Reading an antibody interface through its mutants

The binder covers a surface of strands, loops and a helical stretch, where basic and aromatic side chains sit close together. That surface belongs to a SWIM-type domain-containing protein from an unclassified Caudoviricetes virus.

Target: MFYTIKKNSENSDYKISSFNDYETHPNNTYELKVRGRAVYCNCPASRHACRHVQMYWRTKEQSLLDKPNLIDFTNNSEMIVKPIKAFIVE

Starting antibody Fv: VH: QVQLVQSGSELKKPGASVKVSCKASGYTFTDHLMNWVRQAPGQGLEWMGWIDPETGETTYAQGFTGRFVFSLDTSVSTAYLQISSLKAEDTAVYYCARLSEEKIGYTYDLIGFAVWGQGTTVTVSS VL: DIQMTQSPSTLSASVGDRVTITCRASQSVNIYLAWYQQKPGKAPKLLIYKASNLQSGVPSRFSGSGSGTEFTLTISSLQPDDFATYYCQQYDGFRMTFGQGTKLEIK

Predicted complex (target, then binder):
Amino acid sequence: MFYTIKKNSENSDYKISSFNDYETHPNNTYELKVRGRAVYCNCPASRHACRHVQMYWRTKEQSLLDKPNLIDFTNNSEMIVKPIKAFIVE
Amino acid sequence: QVQLVQSGSELKKPGASVKVSCKASGYTFTDHLMNWVRQAPGQGLEWMGWIDPETGETTYAQGFTGRFVFSLDTSVSTAYLQISSLKAEDTAVYYCARLSEEKIGYTYDLIGFAVWGQGTTVTVSS
Amino acid sequence: DIQMTQSPSTLSASVGDRVTITCRASQSVNIYLAWYQQKPGKAPKLLIYKASNLQSGVPSRFSGSGSGTEFTLTISSLQPDDFATYYCQQYDGFRMTFGQGTKLEIK
């Protein structure tokens, strides 16, 4: 399973989409809401333990929030964020 | 202490401009969004929008996208609201309010408007 | 934008009464709803944040509940200091909105 983050065209918020391996249709899409330093997710999981918020910060740390990106868990304990050529989600 | 202190009341004629200041103290000015709220006489609270002191980015409520401009001077931890081409219907109390937050683990979550300025009355009359 | 509707618009009550004020959102705001108290000539004061969290320094007779689209503010035993106007506010949407207010008057 992998993820991508894409900025909404009209505001400072983001979409985070999950994909099953080798699929181009997202499994789930949630919102990452950004209010300055405050970042939270609308997913059903615990907001403060939500991995989506962690993915946001890791992607921001690598300066990839405004670029096509892929977020992958190569193993259970490590998150890898890398650039890609084009956004998977349109 | 976390504090927002606004400039004094203004009496203006239609067509003039006004600039309301909001000086912050007791916290890192760039860490929190600054909001502006209008309250016309005898009316409820209207959210006007916010400015991000870190980036200078602004968001305006619908109806506030024209004559209303938010700005900053980060060197003095001060936010400004400028209203141009004043109309009688701009008569109101204008508040600044900080979007407060709490640290939760590796991130921050919202508290809401825990800190307000005292308000600035702008009166527009002929 | 998310519309916030308060009820009632005016509420008359006596000291010692239990009062409930309702706020409805036109779409889900999750838990990002605040309640404010405002007295004439004063800035609003935050009472409740994230629907149910009591702000520091606010008396424990104030409580909030709800999530999604329906929220309540309850004052368990009304005191003289509680006669004021109350506003709900959603701060989940990209643009924030206040309810129209509820004026709580002494009987």
């Amino acid at each position: 399973m992998f993820y991508t983050i894409k900025k909404n065209s009209e505001n400072s918020d983001y979409k985070i989409s999950s994909f099953n391996d080798y699929e181009t249709h997202p499994n789930n899409t949630y919102e990452l809401k950004v209010r300055g330093r405050a970042v939270y997710c609308n997913c059903p999981a615990s907001r403060h333990a939500c991995r989506h918020v962690q993915m946001y910060w890791r992607t921001k740390e690598q300066s990839l929030l405004d670029k096509p990106n892929l977020i992958d868990f190569t193993n259970n304990s490590e998150m890898i964020v890398k650039p890609i050529k084009a956004f998977i989600v349109e | 202490q976390v504090q927002l202190v606004q400039s004094g009341s203004e009496l203006k004629k239609p067509g003039a401009s006004v600039k309301v200041s909001c000086k912050a103290s007791g916290y890192t000015f760039t860490d929190h969004l600054m909001n502006w709220v209008r309250q016309a006489p005898g009316q409820g609270l209207e959210w006007m929008g916010w400015i991000d002191p870190e980036t200078g980015e602004t968001t305006y409520a619908q109806g506030f996208t024209g004559r209303f401009v938010f700005s900053l001077d980060t060197s003095v931890s001060t936010a400004y609201l400028q209203i141009s081409s004043l109309k009688a219907e701009d008569t109101a109390v204008y508040y600044c309010a900080r979007l407060s937050e709490e640290k939760i683990g590796y991130t921050y979550d919202l508290i809401g408007f825990a800190v307000w300025g005292q308000g600035t009355t702008v009166t527009v009359s002929s | 934008d998310i519309q916030m509707t308060q009820s009632p618009s005016t509420l008359s009550a006596s000291v010692g009464d239990r009062v409930t004020i309702t706020c409805r959102a036109s779409q889900s705001v999750n838990i990002y709803l605040a309640w404010y108290q405002q007295k004439p000539g004063k800035a609003p004061k935050l009472l409740i944040y994230k629907a149910s969290n009591l702000q520091s320094g606010v008396p424990s007779r104030f409580s909030g509940s709800g999530s999604g689209t329906e929220f309540t503010l309850t004052i368990s035993s009304l005191q003289p200091d509680d006669f004021a106007t109350y506003y709900c506010q959603q701060y989940d949407g990209f643009r924030m909105t206040f309810g129209q207010g509820t004026k709580l008057e002494i009987k």

HC and LC mark the binder's heavy and light chains, and residues without either label are the target's. Numbering runs sequentially along each chain. All structures and binding effects here are computed, not measured. Each mutant is made from, and compared with, the best design so far, the incumbent.

Q: HC W50 grazes S12, HC Y108 hydrogen-bonds to R37 and the V39 backbone while resting on R37 and A38, and HC D109 hydrogen-bonds to H48. What is the net effect of HC W50N + HC Y108Q + HC D109H?

A: A large predicted loss, with no reliable bound structure. Glutamine may be a poor substitute for a ring lying along R37, but the three mutations cannot be separated.

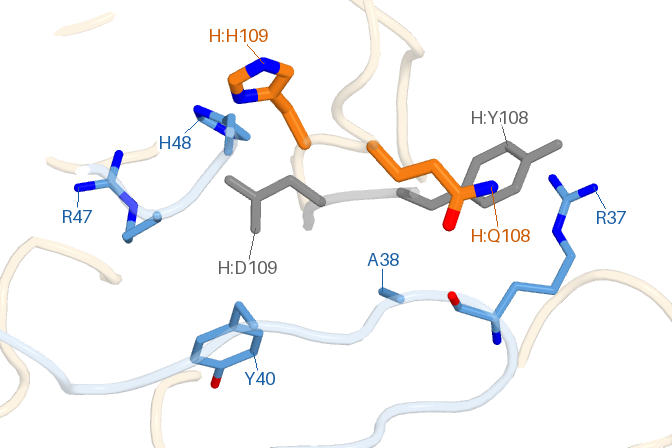
HC Y108Q and HC D109H overlaid on the incumbent's pose near R37, A38 and H48, with old side chains gray, new ones orange and target residues blue. These views use one predicted model apiece and draw its polar contacts as dashes; the text goes by what most predictions agree on, which may be fewer bonds.

Q: HC L33 lies against R35 and G36, and HC Y108 against R37 and A38. Does HC L33R + HC Y108M make the binder stick better?

A: No, predicted binding is far worse, and the model cannot place the binder confidently. Arginine beside R35 would invite repulsion, and the tyrosine's ring and hydroxyl are gone again.

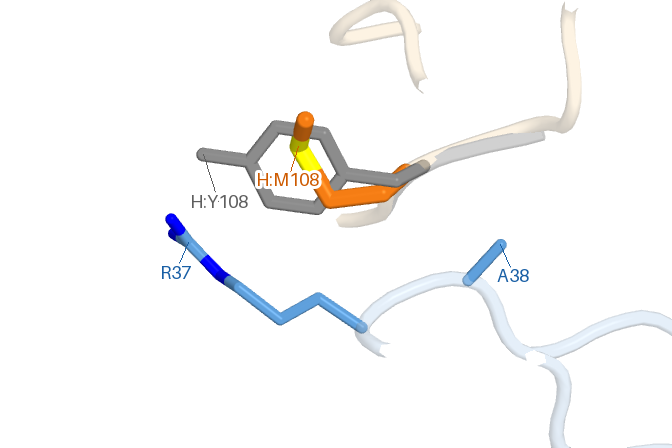
HC Y108M beside R37 and A38.

Q: LC I31 touches R47, and LC F94 touches N11 and S12. Does LC I31T + LC F94L push affinity up or down?

A: Down, in the prediction, and the pose becomes uncertain. Both side chains shrink, perhaps giving up contact without offering a useful bond in return.

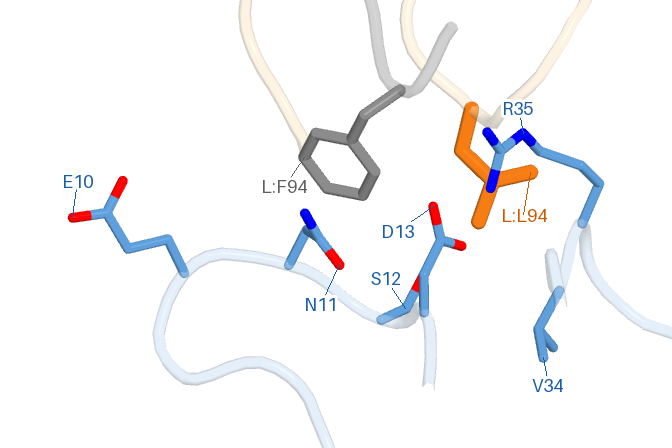
LC F94L overlaid on the incumbent's pose near N11, S12 and D13.

Q: HC W50 brushes S12, HC I104 rests on H48, and LC Y32 meets Y40 and R47. Is HC W50Y + HC I104P + LC Y32R worth synthesizing for tighter binding?

A: Probably not; predicted binding looks unchanged, so the incumbent stays. The tyrosine skims S12 and R35, the proline leaves H48, and the arginine keeps Y40 but sits near the like charge of K33. New hydrogen bonds from HC D109 and the HC L110 backbone to Y40 may offset these costs.

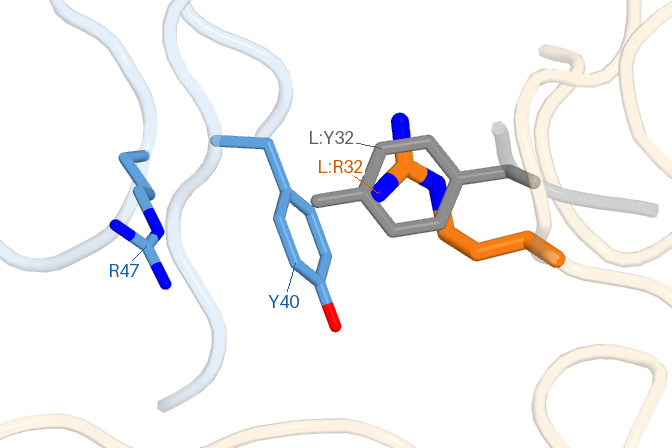
LC Y32R beside Y40 and R47.

Q: HC L33 covers R35 and G36, HC I104 touches H48, and the LC G93 backbone hydrogen-bonds to R35. Does HC L33S + HC I104S + LC G93D leave binding unchanged?

A: No, predicted binding falls sharply, leaving no trustworthy pose. The serines remove hydrophobic surface, and replacing glycine could strain the loop that holds R35.

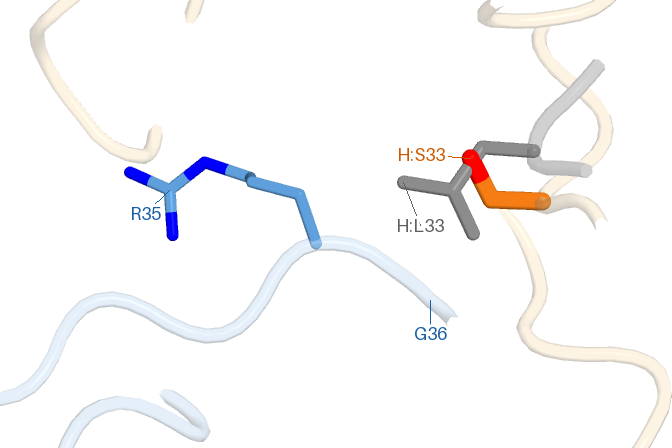
HC L33S beside R35 and G36.

Q: HC L33 contacts R35 and G36, HC I104 contacts H48, and LC Y32 contacts Y40 and R47. What is the net effect of HC L33Y + HC I104Y + LC Y32L?

A: A predicted loss. Both tyrosines keep the old partners, but the leucine reaches only Y40. LC I31 also leaves R47, and LC D92 loosens its hold on K33 and R35. This weaker light-chain grip may outweigh several new heavy-chain contacts.

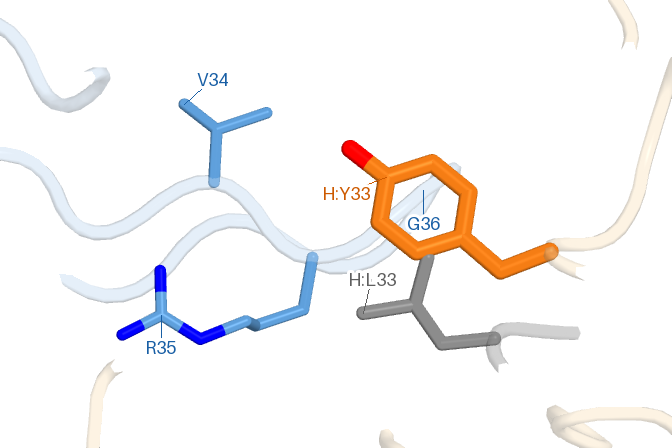
HC L33Y beside V34, R35 and G36.

Q: HC D31 forms a salt bridge with R37. HC Y106 lies on V53, Q54 and W57 and hydrogen-bonds to the C50 backbone, while LC F94 touches N11 and S12. Does HC D31Y + HC Y106F + LC F94Q make the binder stick better?

A: Yes, predicted binding improves, and this mutant becomes the incumbent. HC Y31 leans on R37 without the salt bridge. HC F106 gives up the hydrogen bond but keeps the helix contacts and adds A49. LC Q94 touches N11 and hydrogen-bonds to D13. A plain ring plausibly suits the greasy helix face, and an amide the polar loop, though no mutation can be credited alone.

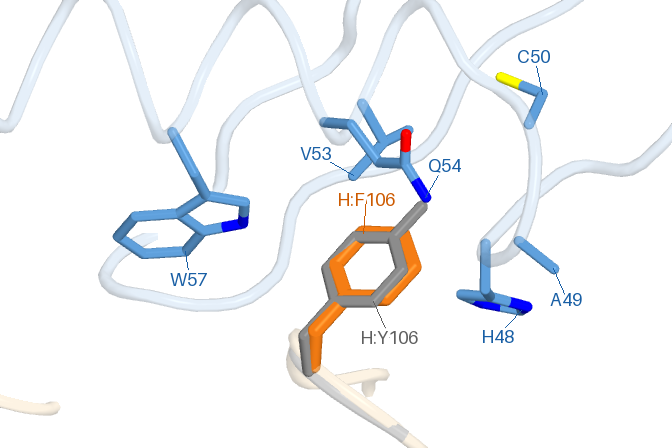
HC Y106F among A49, C50, V53, Q54 and W57.

Q: HC Y31 now rests on R37, HC I104 on H48, and LC Q94 engages N11 and D13. Does HC Y31D + HC I104E + LC Q94F push affinity up or down?

A: Down, by prediction. The aspartate makes a backbone hydrogen bond with R37, the glutamate bonds to H48, and the phenylalanine lands on K33, R35, A38 and Y40. HC F106 loses W57, and LC D92 loses bonds to R35 and Y40. The binder seems to have shifted at the expense of established contacts.

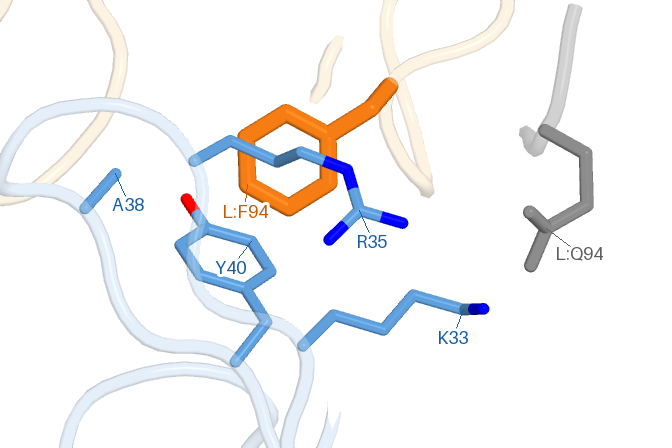
LC Q94F near K33, R35, A38 and Y40, with the old binder overlaid on the new pose.

Q: HC L33 sits on R35 and G36, and LC Y32 on Y40 and R47. LC D92 pairs with K33 and hydrogen-bonds to R35 and Y40. Is HC L33V + LC Y32N + LC D92Y worth synthesizing?

A: No, it is predicted to bind far worse, with no dependable pose. Removing an acid from beside K33 is one plausible cause, and trimming the other two side chains is another.

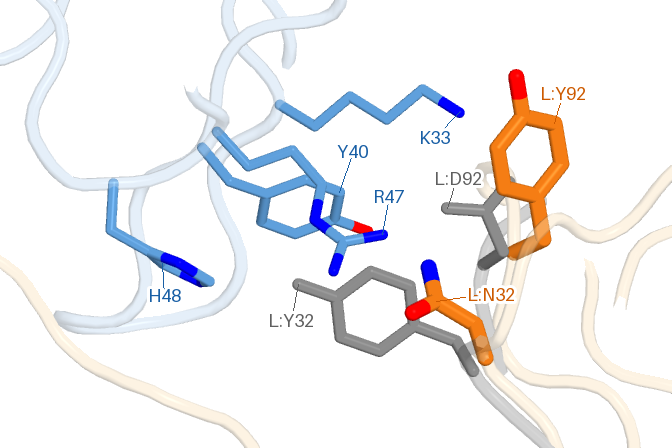
LC D92Y and LC Y32N overlaid on the incumbent's pose near K33, Y40 and R47.

Q: HC L99 only just reaches R35, and HC I104 touches H48. Does HC L99K + HC I104V leave binding unchanged?

A: No, modelled binding drops steeply and the placement becomes unreliable. Since proline was tolerated at HC 104 in another combination, suspicion falls on the lysine, which would bring positive charge toward R35.

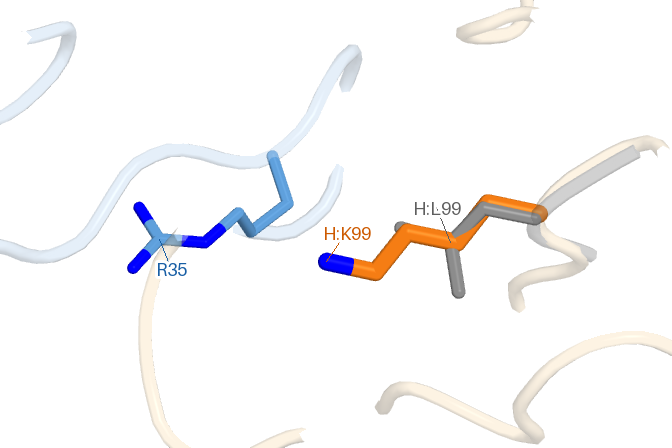
HC L99K overlaid on the incumbent's pose near R35.

Q: HC L33 presses on R35 and G36, and LC Y32 on Y40 and R47. What is the net effect of HC L33M + LC Y32G?

A: A large predicted loss, without a credible pose. Glycine leaves nothing to reach Y40 or R47, and flexible methionine may fit less snugly than leucine. Every replacement of HC L33 has accompanied a loss, though always alongside other mutations.

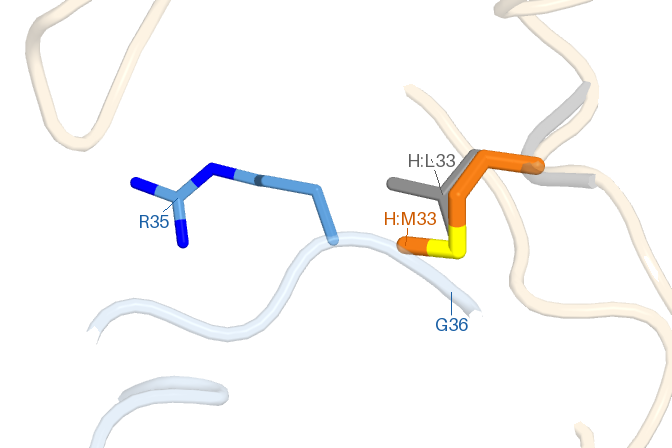
HC L33M overlaid on the incumbent's pose near R35 and G36.

Q: HC Y31 lies on R37, while HC D109 now only grazes A38, Y40 and H48. Does HC Y31R + HC D109E make the binder stick better?

A: No, predicted binding is worse. The arginine still touches R37, but puts two positive charges together, a likely penalty. The longer acid merely brushes A38, R47 and H48, and LC D92 loses its bond to Y40.

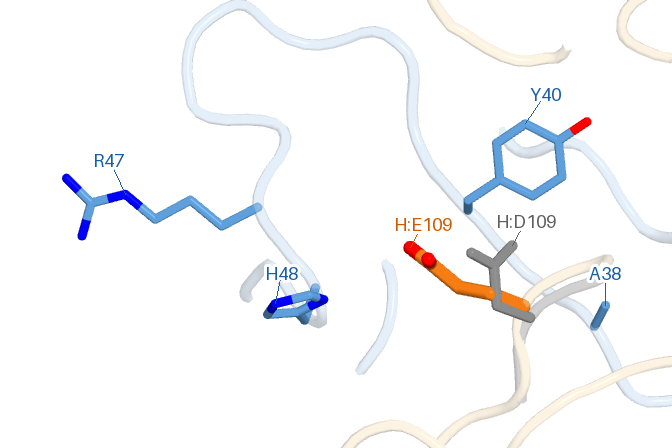
HC D109E near A38, Y40, R47 and H48.

Q: HC Y31 touches R37, HC D109 skims A38, Y40 and H48, and LC Q94 meets N11 and D13. Does HC Y31D + HC D109T + LC Q94F push affinity up or down?

A: Down, the model suggests. The salt bridge to R37 returns and HC T107 bonds to the V39 backbone, but the threonine at HC 109 makes only faint contact. The phenylalanine keeps N11 and cannot hydrogen-bond to D13, which may be part of the cost.

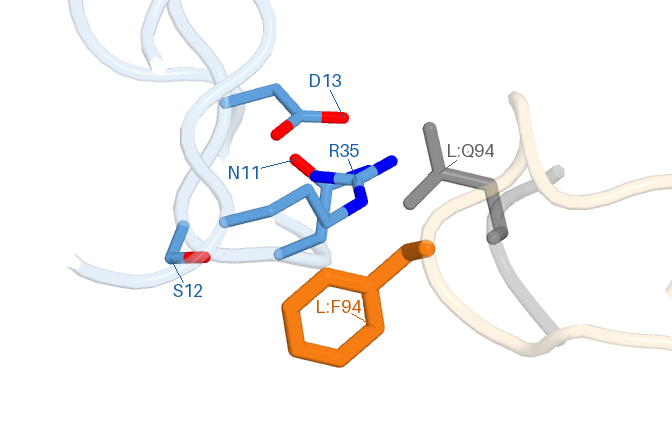
LC Q94F beside N11, S12 and D13.

Q: HC Y31 rests on R37. HC T107 nestles against H48, V53 and W57, hydrogen-bonding to W57, and LC V29 has no lasting target contact. Is HC Y31D + HC T107Q + LC V29I worth synthesizing?

A: No, it is expected to bind worse. The aspartate pairs with R37 and the isoleucine stays clear of the target. Glutamine keeps only V53, and neighbouring HC F106 loses A49, V53 and W57. The longer side chain probably unseats the loop from the helix.

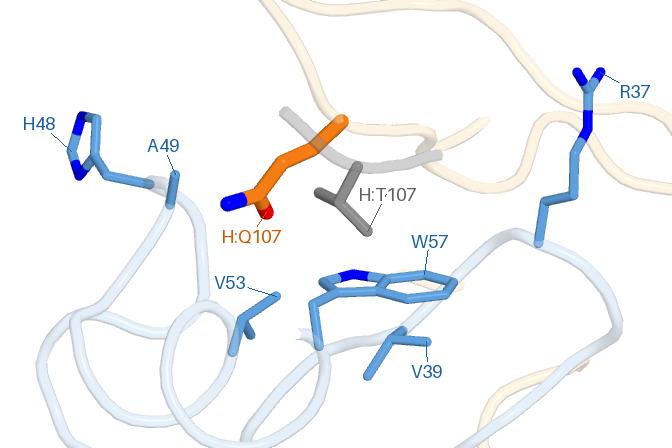
HC T107Q near H48, V53 and W57.

Q: HC I104 touches H48, and HC T107 fits against H48, V53 and W57. Does HC I104D + HC T107E leave binding unchanged?

A: No, predicted binding falls a long way, and no convincing pose emerges. Although the target has many basic residues, glutamate here would face greasy V53 and W57, where shedding water from a charge is likely costly.

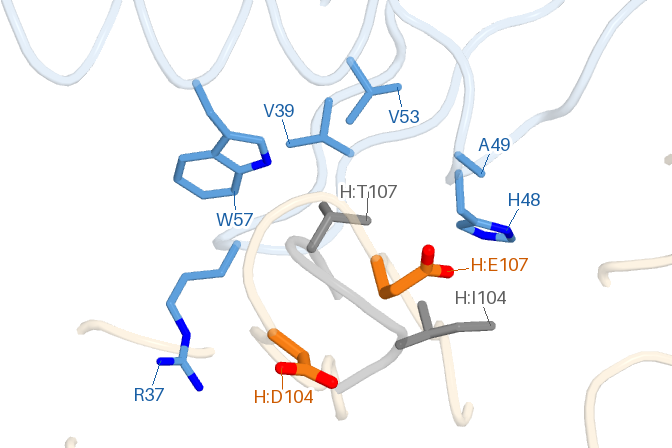
HC T107E and HC I104D overlaid on the incumbent's pose near H48, V53 and W57.

Q: With HC I104 still on H48, and HC T107 on H48, V53 and W57, what is the net effect of HC I104Y + HC T107S?

A: A predicted loss. Tyrosine keeps H48, but serine only brushes R37, V39 and W57, and HC F106 slips off W57. Serine is threonine without its methyl group, so that small group may help seat the loop.

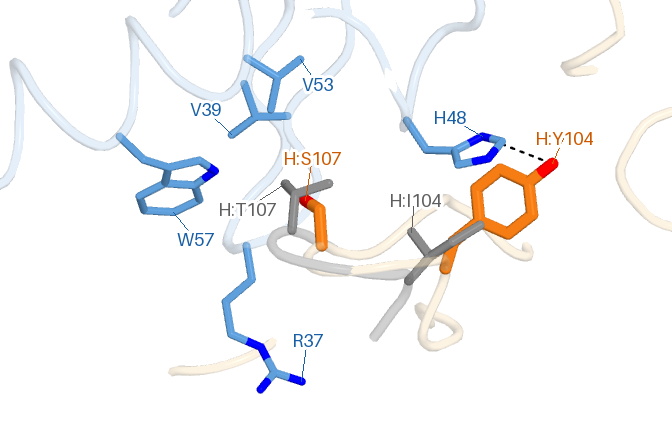
HC T107S and HC I104Y near H48, V53 and W57.

Q: HC L110 lies against R35, A38 and Y40, and LC Y32 against Y40 and R47. Does HC L110A + LC Y32D make the binder stick better?

A: Yes, predicted binding improves greatly, and this mutant takes over as incumbent. LC D32 forms salt bridges with K33 and R47, and LC D92 gains one with R47 while losing its bond to Y40. HC D109 and the HC A110 backbone now both hydrogen-bond to Y40. The acid likely complements the basic pair while alanine makes room around Y40. Their shares are unknown, and charge may not be everything, since a mutant with arginine at LC 32 held level.

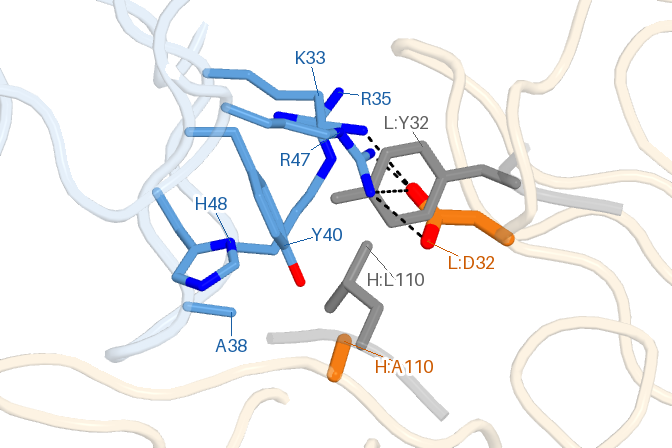
HC L110A and LC Y32D among K33, R35, Y40 and R47.

Q: HC Y31 lies on R37, HC W50 now rests on S12, and HC E54 pairs with K60. Does HC Y31W + HC W50L + HC E54D push affinity up or down?

A: Neither direction, the prediction suggests, so the incumbent stays. Tryptophan keeps R37 and aspartate keeps K60, apparently doing the same jobs. The leucine and HC E57 lose touch with S12, which a new hydrogen bond from LC Q94 to S12 may offset.

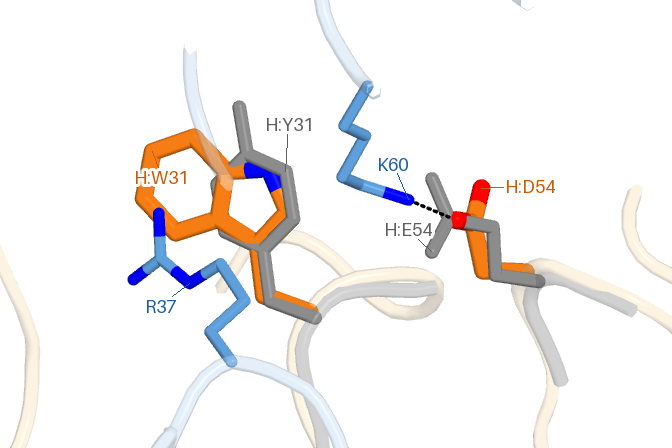
HC Y31W and HC E54D beside R37 and K60.

The best design overall carries HC D31Y + HC Y106F + HC L110A + LC Y32D + LC F94Q. It is predicted to bind far better than the start, with a confidently modelled interface.

Final design: VH: QVQLVQSGSELKKPGASVKVSCKASGYTFTYHLMNWVRQAPGQGLEWMGWIDPETGETTYAQGFTGRFVFSLDTSVSTAYLQISSLKAEDTAVYYCARLSEEKIGFTYDAIGFAVWGQGTTVTVSS VL: DIQMTQSPSTLSASVGDRVTITCRASQSVNIDLAWYQQKPGKAPKLLIYKASNLQSGVPSRFSGSGSGTEFTLTISSLQPDDFATYYCQQYDGQRMTFGQGTKLEIK

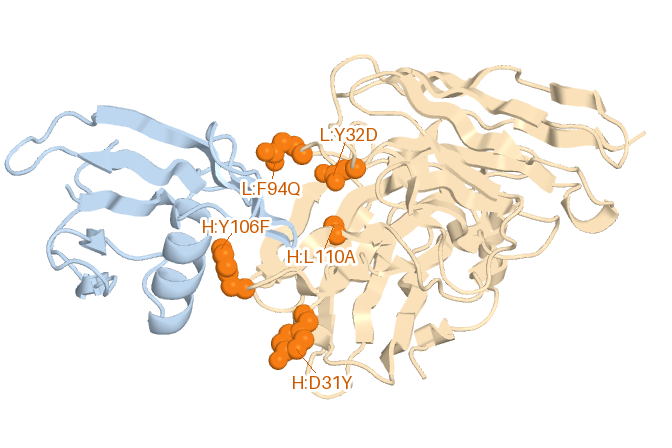
The final complex, with the target pale blue, the binder pale orange and side chains that differ from the start as orange spheres.

So what does this target want? Every mutant combines mutations, so preferences at single positions remain inferences. The predictions favor acids at LC 32 and LC 92 facing K33 and R47, with others at HC 101 for R37, HC 54 for K60 and HC 57 for K7. Around Y40, they favor HC D109 next to a small HC A110, both making hydrogen bonds.

On the helix face of V53 and W57, they favor HC F106 and the compact HC T107. R37 suits aromatic rings at HC 31 and HC 108, while R35 suits leucine at HC 33 and the backbone of LC G93. The loop from N11 to D13 suits polar LC Q94. HC 50 and HC 104 appear more forgiving.

The predictions argue against positive charge near R35 or R37, against lengthening, trimming or charging HC T107, and against shrinking LC 32 without supplying an acid.